The binder covers a largely helical patch on a bacterial peroxiredoxin. Alanines, threonines and an isoleucine line one side of this surface, and a loop rich in lysine borders methionines and a phenylalanine on the other. Every structure and binding effect described here is computed, not measured.

Target sequence: MSEKLSIVLFSGTVDKLMAASVLASGAAAMQKEVTIFATFYGLFALRKGDWKQNRRVSKDFEEYGAQFLQAMEAKKAPSWLETLQTAIDIGNVKVKACGLTMDLLSIKLEDLEPIVSEIVGVAHFIEEASDGQIIFL

Starting binder sequence: SHLSEGEQRRKLEEYATEYIQQAAEVIGPNKSEAERRQIAADLQAMYDGSNEAEKKAIALLLIPVIRYYAIFGN

Here is the predicted structure of the unmutated complex.
Amino acid sequence: MSEKLSIVLFSGTVDKLMAASVLASGAAAMQKEVTIFATFYGLFALRKGDWKQNRRVSKDFEEYGAQFLQAMEAKKAPSWLETLQTAIDIGNVKVKACGLTMDLLSIKLEDLEPIVSEIVGVAHFIEEASDGQIIFL
Amino acid sequence: SHLSEGEQRRKLEEYATEYIQQAAEVIGPNKSEAERRQIAADLQAMYDGSNEAEKKAIALLLIPVIRYYAIFGN
Repeated sequence: MSEKLSIVLFSGTVDKLMAASVLASGAAAMQKEVTIFATFYGLFALRKGDWKQNRRVSKDFEEYGAQFLQAMEAKKAPSWLETLQTAIDIGNVKVKACGLTMDLLSIKLEDLEPIVSEIVGVAHFIEEASDGQIIFL
Repeated sequence: SHLSEGEQRRKLEEYATEYIQQAAEVIGPNKSEAERRQIAADLQAMYDGSNEAEKKAIALLLIPVIRYYAIFGN
């Protein structure tokens, strides 16, 4: 069984952020090493405080969008962020930012939510992920 | 971000306490208060009887249950 799960978080919609957090938590429960590589729209969604205004829902999840957003607003932070923070705190989960995307969008590490632990390039990510499973969201 | 073993253990206990109660609430929306208390007690007993790695796994597996039930189960 693979000891590593690598998640490319390309999307910045709340449904995809939730999927990433749930997959990371589940994999951590199976004692896997989990890396979330936040790139493009996924990185954009991890800018400090973006979750406060993030109402982006993918078209595939549109029929549940209002219900999903309402459930998230009942809490201080969105469900995806709470889930991910728990997984980082008690599981082997890391969130890494795509350096290329940061350069393109003029984002610095200090502009990102604290859960983002380091900056890596795509080639470095692929090398690290090569021994395990890769999921694209 | 990164936690010491002691901090991680404390966080685990806080999360497990919170999540067991939440899971009992969301699993049993149509159950009596007594039945929900029994669900919570059963989950707590399973957690208490588990080793450290199992305790982490229990806490981490309860998260998806709570989050999906909160959205789709009511």

The 74-residue binder approaches mainly with its first and third helices. Each round alters the parent sequence, the best design up to that point.

## Round 1: position 57

In silico, alanine 57 to valine should sharply lower affinity for the target. In the parent, this third-helix alanine rests against the target's Ala29. The variant has no reliably modelled pose, but two methyl groups meeting so closely may leave little room for a branched side chain.

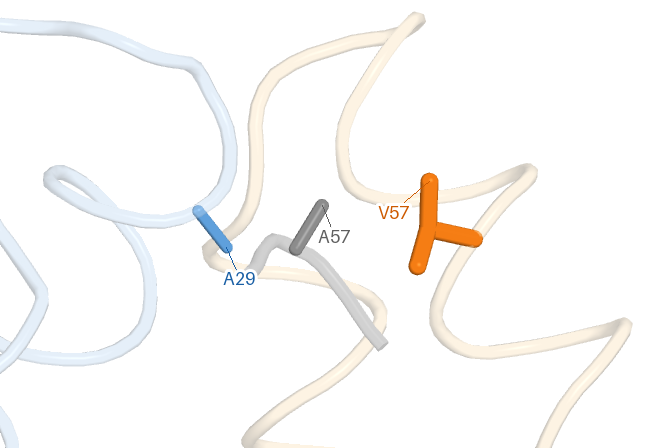
Alanine 57 to valine, laid onto the parent's pose, with the old side chain gray, the new one orange and the target's Ala29 blue. Dashes in these pictures mark polar contacts in a single prediction; the text counts only contacts that most of the models share.

## Round 2: position 59

Given alanine 59 to arginine, the variant is expected to fall far short of the parent in binding. The third-helix alanine only grazes the target's Ile90. No dependable complex emerges with arginine, whose charge is plausibly unwelcome beside that hydrocarbon side chain.

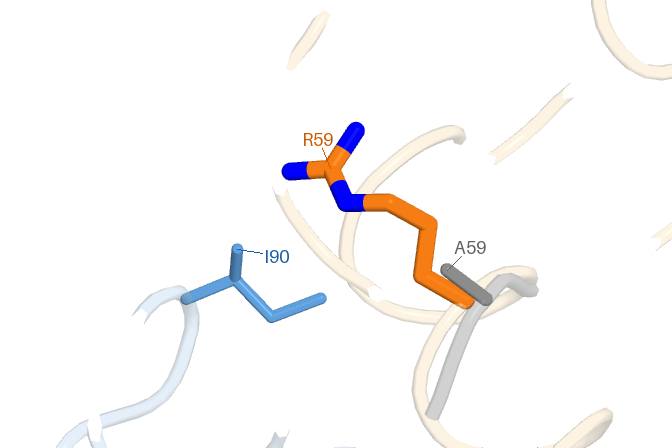
Alanine 59 to arginine, laid onto the parent's pose, with the target's Ile90.

## Round 3: position 12

Leucine 12 to phenylalanine, in the binder's first helix, greatly weakens predicted binding. The leucine lies against the target's Ile90, while the variant's placement is uncertain. Both side chains are hydrophobic, so the ring's bulk and rigidity are the likelier problem.

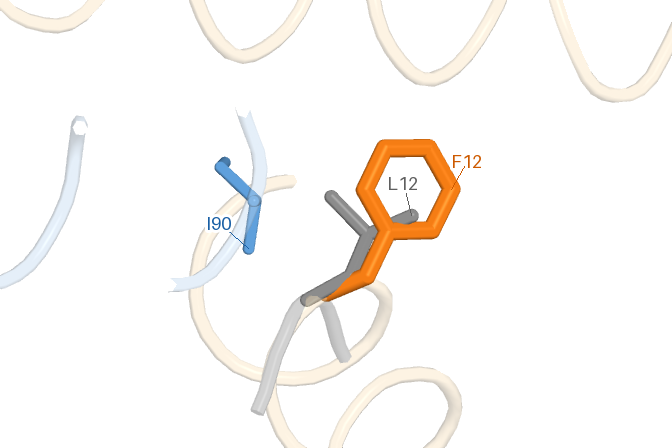
Leucine 12 to phenylalanine, with the target's Ile90.

## Round 4: position 8

Per the model, glutamine 8 to serine probably impairs recognition of the target severely. From the first helix, the glutamine hydrogen-bonds to the backbone of the target's Asp89 and touches its Ile90. The variant cannot be positioned with confidence; serine may be too short to reach either partner.

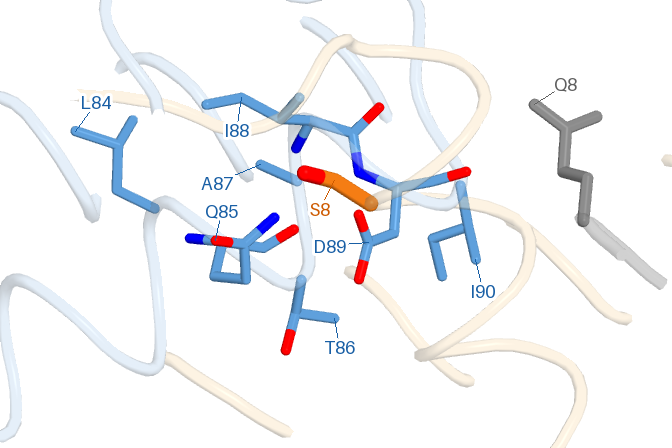
Glutamine 8 to serine, laid onto the parent's pose, with target residues Leu84 through Ile90.

## Round 5: position 19

The tyrosine 19 to leucine variant, built from the parent, is predicted to be the weaker binder. This first-helix tyrosine both leans on the target's Thr86 and hydrogen-bonds to it. Leucine has neither ring nor hydroxyl, a likely explanation, although its own contacts remain unresolved.

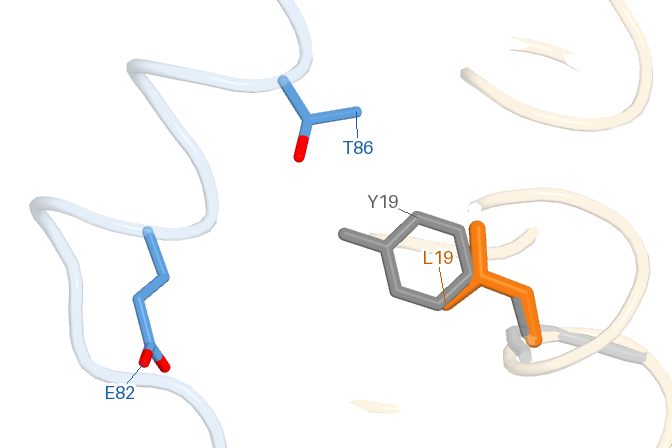
Tyrosine 19 to leucine, with the target's Glu82 and Thr86.

## Round 6: position 57

In silico, alanine 57 to leucine should lower affinity. Again no trustworthy pose replaces the alanine's contact with the target's Ala29. The predicted loss is milder than with valine, perhaps because leucine suits a helix better, but both results suggest that space here is tight.

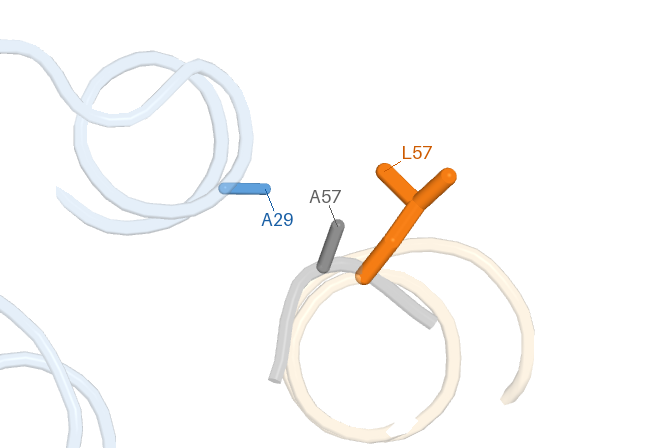
Alanine 57 to leucine, with the target's Ala29.

## Round 7: positions 22 and 29

Given glutamine 22 to leucine and proline 29 to glutamate, the variant is expected to far surpass the parent in binding. Neither original residue holds a steady contact with the target. Now the first-helix leucine brushes the target's Lys75, Lys76 and Pro78, and the glutamate, in a binder loop, forms a salt bridge with Lys75. The binder's Val26 also settles against that lysine, and its Arg67 gains a hydrogen bond to the backbone of the target's Ser79.

Lysine offers both a charged tip and a hydrocarbon stem, which may explain why this pair suits it, though neither mutation can be credited alone. Both enter the parent sequence.

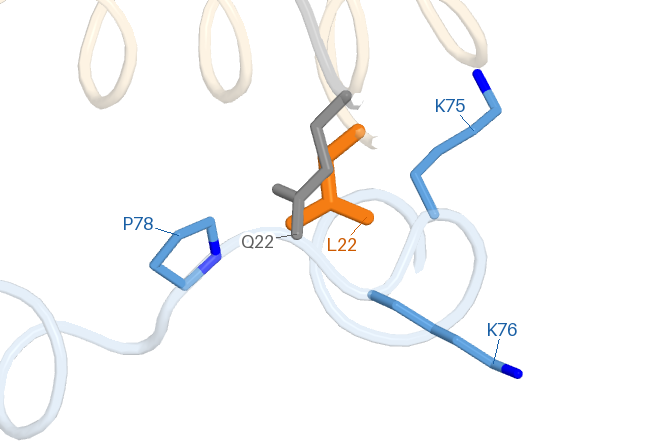
Glutamine 22 to leucine, with the target's Lys75, Lys76 and Pro78.

## Round 8: positions 60 and 67

Leucine 60 to tyrosine with arginine 67 to valine, both in the third helix, greatly weakens predicted binding. The leucine nestles among the target's Ser25, Ala28, Ala29, Thr86, Ala87 and Ile90. Tyrosine keeps most of these neighbours and hydrogen-bonds to the target's Gly91 backbone, but loses Thr86 and a backbone hydrogen bond to Ser25. Valine retains only the target's Met72, giving up the arginine's contact with Val22 and hydrogen bonds to Ser21, Thr83 and the backbone of Pro78 and Ser79.

The binder's Ala57 and Leu61 also leave the target's Ala29. Crowding by the ring, lost hydrogen bonds or both could be responsible.

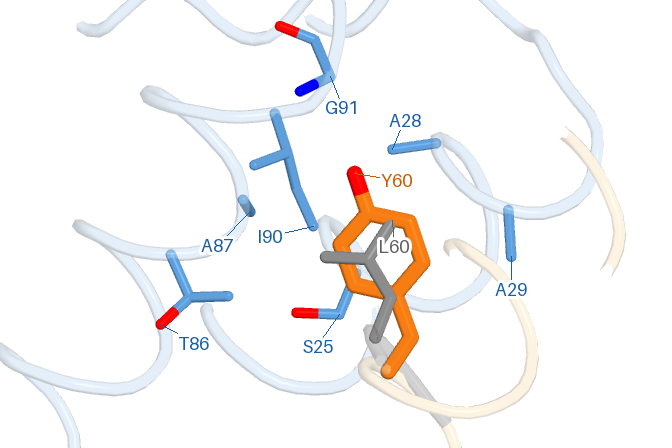
Leucine 60 to tyrosine, with the target's Ser25, Ala28, Ala29, Thr86, Ala87, Ile90 and Gly91.

## Round 9: positions 12 and 71

Per the model, leucine 12 to asparagine with isoleucine 71 to leucine probably impairs recognition severely. In the parent, Leu12 meets the target's Ile90, and the third-helix Ile71 meets its Phe68 and Met72. One mutation puts a polar amide at a hydrophobic contact and the other moves a branch point. With no reliable pose, their effects cannot be separated.

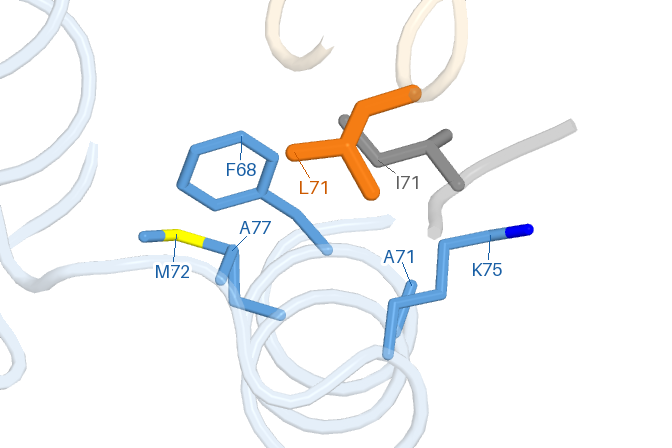
Isoleucine 71 to leucine, with the target's Phe68, Ala71, Met72, Lys75 and Ala77.

## Round 10: position 52

The glutamate 52 to leucine variant is predicted to be a stronger binder than its parent. Neither side chain at this third-helix position steadily touches the target. Elsewhere, the binder's Ile66 gains contact with the target's Pro78, while its Leu60 loses the backbone hydrogen bond to the target's Ser25. These shifts do not clearly explain the gain, which may be indirect. The leucine is carried forward.

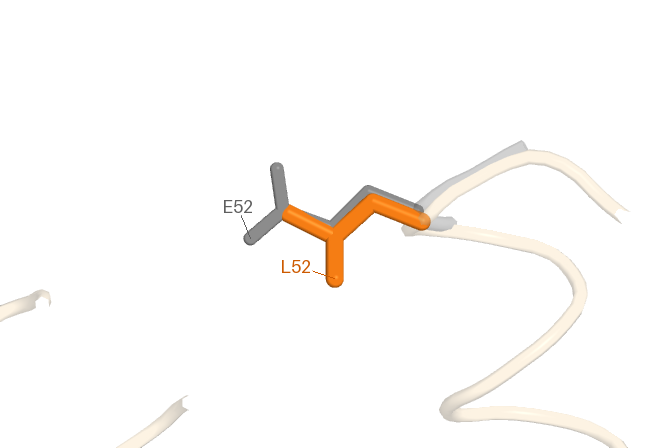
Glutamate 52 to leucine, with no target residue near enough to be drawn.

## Round 11: position 60

In silico, leucine 60 to phenylalanine should sharply lower affinity. The leucine's broad contact with the target, from Ser25 and Ala29 across to Ile90, gives way to an uncertain pose. Here a ring is introduced on its own, which supports the inference that this site fits a branched aliphatic side chain better than an aromatic one.

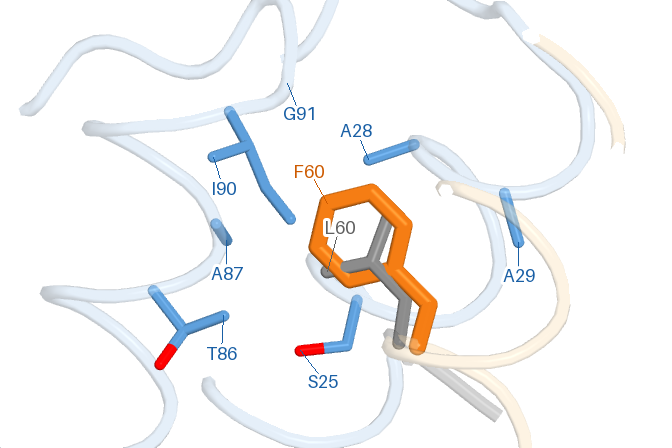
Leucine 60 to phenylalanine, with the target's Ser25, Ala28, Ala29, Thr86, Ala87, Ile90 and Gly91.

## Round 12: position 67

Given arginine 67 to glutamine, the variant is expected to surpass the parent in binding. Glutamine keeps the hydrogen bonds to the target's Thr83 and Pro78 backbone, along with the Met72 contact. It drops the bonds to Ser21 and Ser79 but adds contact with Met18. The binder's Leu60 regains its bond to the target's Ser25, while its Val26 leaves the target's Lys75.

A neutral amide may supply enough hydrogen bonding without the cost of holding a charge among methionines. The glutamine joins the parent sequence.

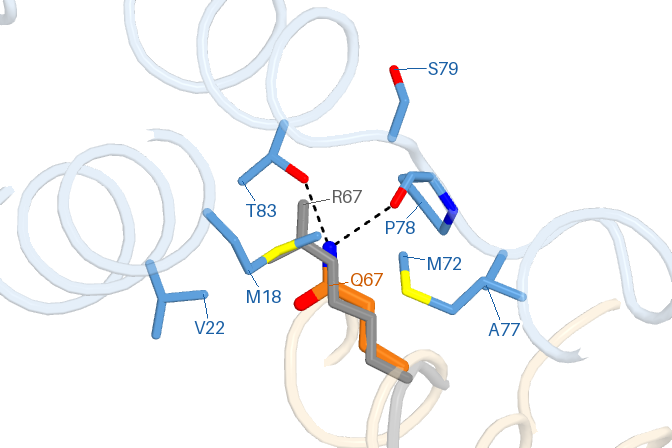
Arginine 67 to glutamine, with the target's Met18, Val22, Met72, Ala77, Pro78, Ser79 and Thr83.

## Round 13: position 71

Isoleucine 71 to valine leaves predicted binding essentially as it is. Valine still touches the target's Phe68 and Met72, so isoleucine's extra carbon seems dispensable when the branch near the backbone is preserved. The parent keeps isoleucine.

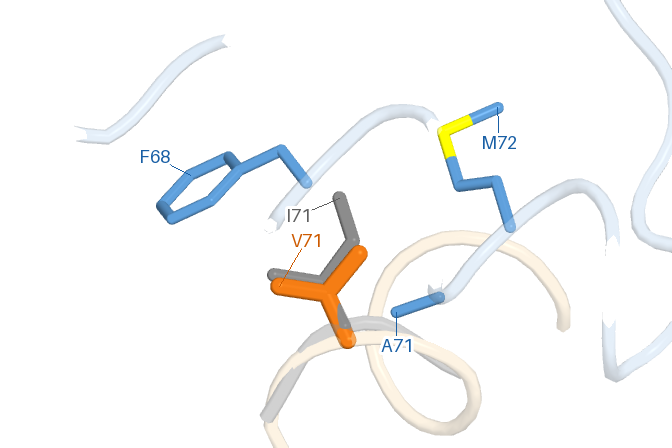
Isoleucine 71 to valine, with the target's Phe68, Ala71 and Met72.

## Round 14: positions 12 and 59

Per the model, leucine 12 to alanine with alanine 59 to leucine probably leaves recognition intact. Position 12 now only skims the target's Ile90, while position 59 moves into full contact with it. The binder's Lys56 also reaches Ile90, and its Ser1 hydrogen-bonds to the target's backbone at Asp89 and Gly91. One leucine may be standing in for the other, but the pair is not carried forward.

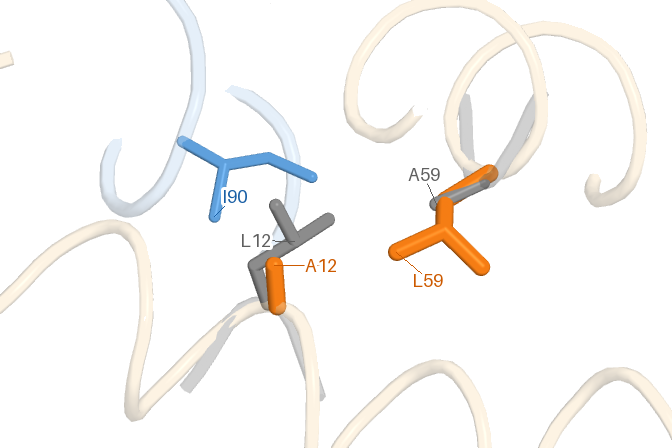
Leucine 12 to alanine and alanine 59 to leucine, with the target's Ile90.

## Round 15: position 67

The glutamine 67 to serine variant is predicted to be a weaker binder than its parent. Serine loses the hydrogen bonds to the target's Thr83 and Pro78 and makes only glancing contact with Met18, Met72, Ala77 and Pro78. The binder's Phe72 also parts from the target's Phe68. Polarity apparently needs enough length to be useful here.

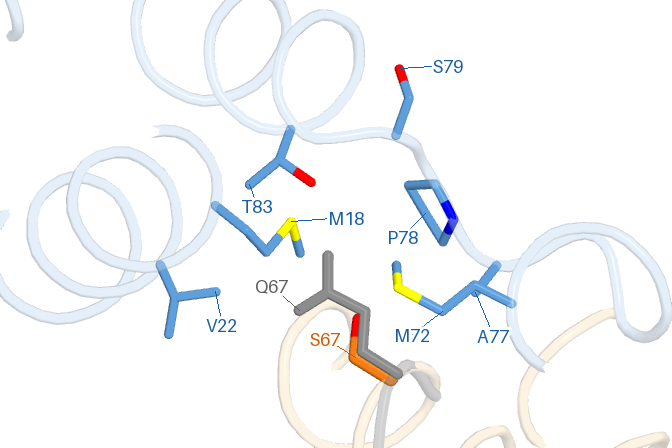
Glutamine 67 to serine, with the target's Met18, Val22, Met72, Ala77, Pro78, Ser79 and Thr83.

## Round 16: position 19

In silico, tyrosine 19 to methionine should lower affinity. Methionine keeps the tyrosine's contact with the target's Pro78 but loses both packing and hydrogen bonding at Thr86, and the binder's Leu60 no longer packs against the target's Ser25. As with leucine, a merely hydrophobic side chain seems to do only part of tyrosine's job.

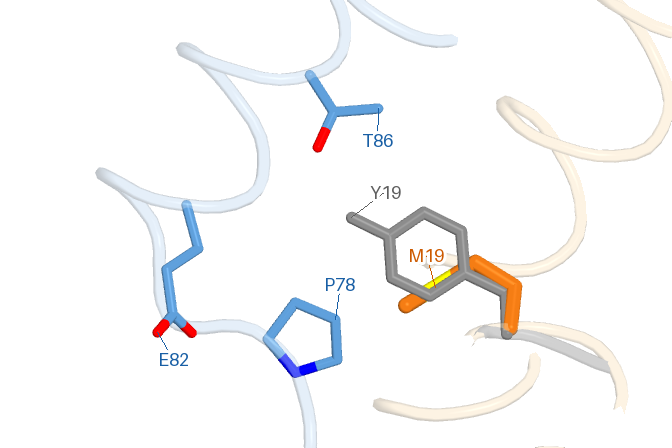
Tyrosine 19 to methionine, with the target's Pro78, Glu82 and Thr86.

## Round 17: position 22

Given leucine 22 to phenylalanine, the variant is expected to fall far short of the parent in binding. Leucine rests against the target's Lys76, which the ring scarcely reaches. The ring may fit poorly along the lysine's stem, though this small change in contact hardly explains so large a loss.

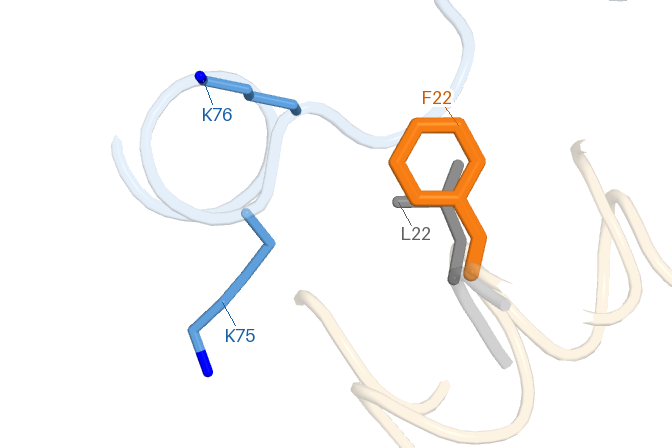
Leucine 22 to phenylalanine, with the target's Lys75 and Lys76.

## What the predictions favor

The best design comes from round 12 and combines glutamine 22 to leucine, proline 29 to glutamate, glutamate 52 to leucine and arginine 67 to glutamine. It has a confidently modelled interface and is predicted to bind far better than the starting design.

Final binder sequence: SHLSEGEQRRKLEEYATEYIQLAAEVIGENKSEAERRQIAADLQAMYDGSNLAEKKAIALLLIPVIQYYAIFGN

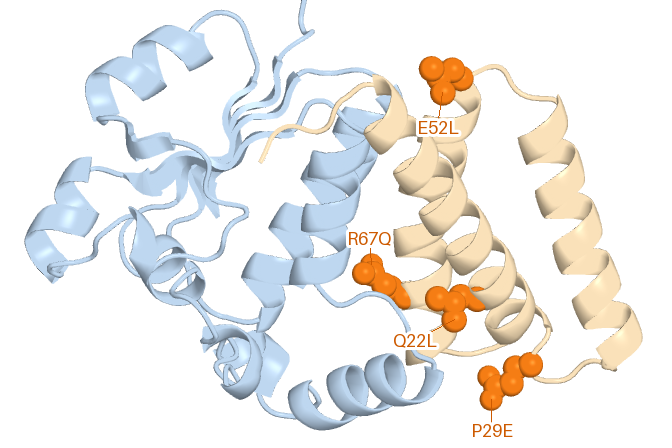
The final complex, with the target pale blue, the binder pale orange and side chains that differ from the start as orange spheres.

The predictions favor a closely fitted aliphatic core, with the binder's Leu60 between the target's helices and its small Ala57 against the target's Ala29. The target's Ile90 appears to want a leucine from binder position 12, or possibly 59, while its Phe68 and Met72 accept isoleucine or valine at binder position 71.

Polar groups are favored where they can reach a partner: the binder's Tyr19 at the target's Thr86, and its Gln67 at the target's Thr83 and Pro78 backbone. The binder's Leu22 and Glu29, favored as a pair, engage the target's Lys76 and Lys75. Binder position 8 prefers glutamine to serine, though its contacts are not evident in the final complex, and position 52 prefers leucine to glutamate for unclear reasons.

In the binder, the predictions argue against phenylalanine at 12, 22 or 60, added bulk at 57, arginine at 59, a short side chain at 67 and a purely hydrophobic replacement for Tyr19.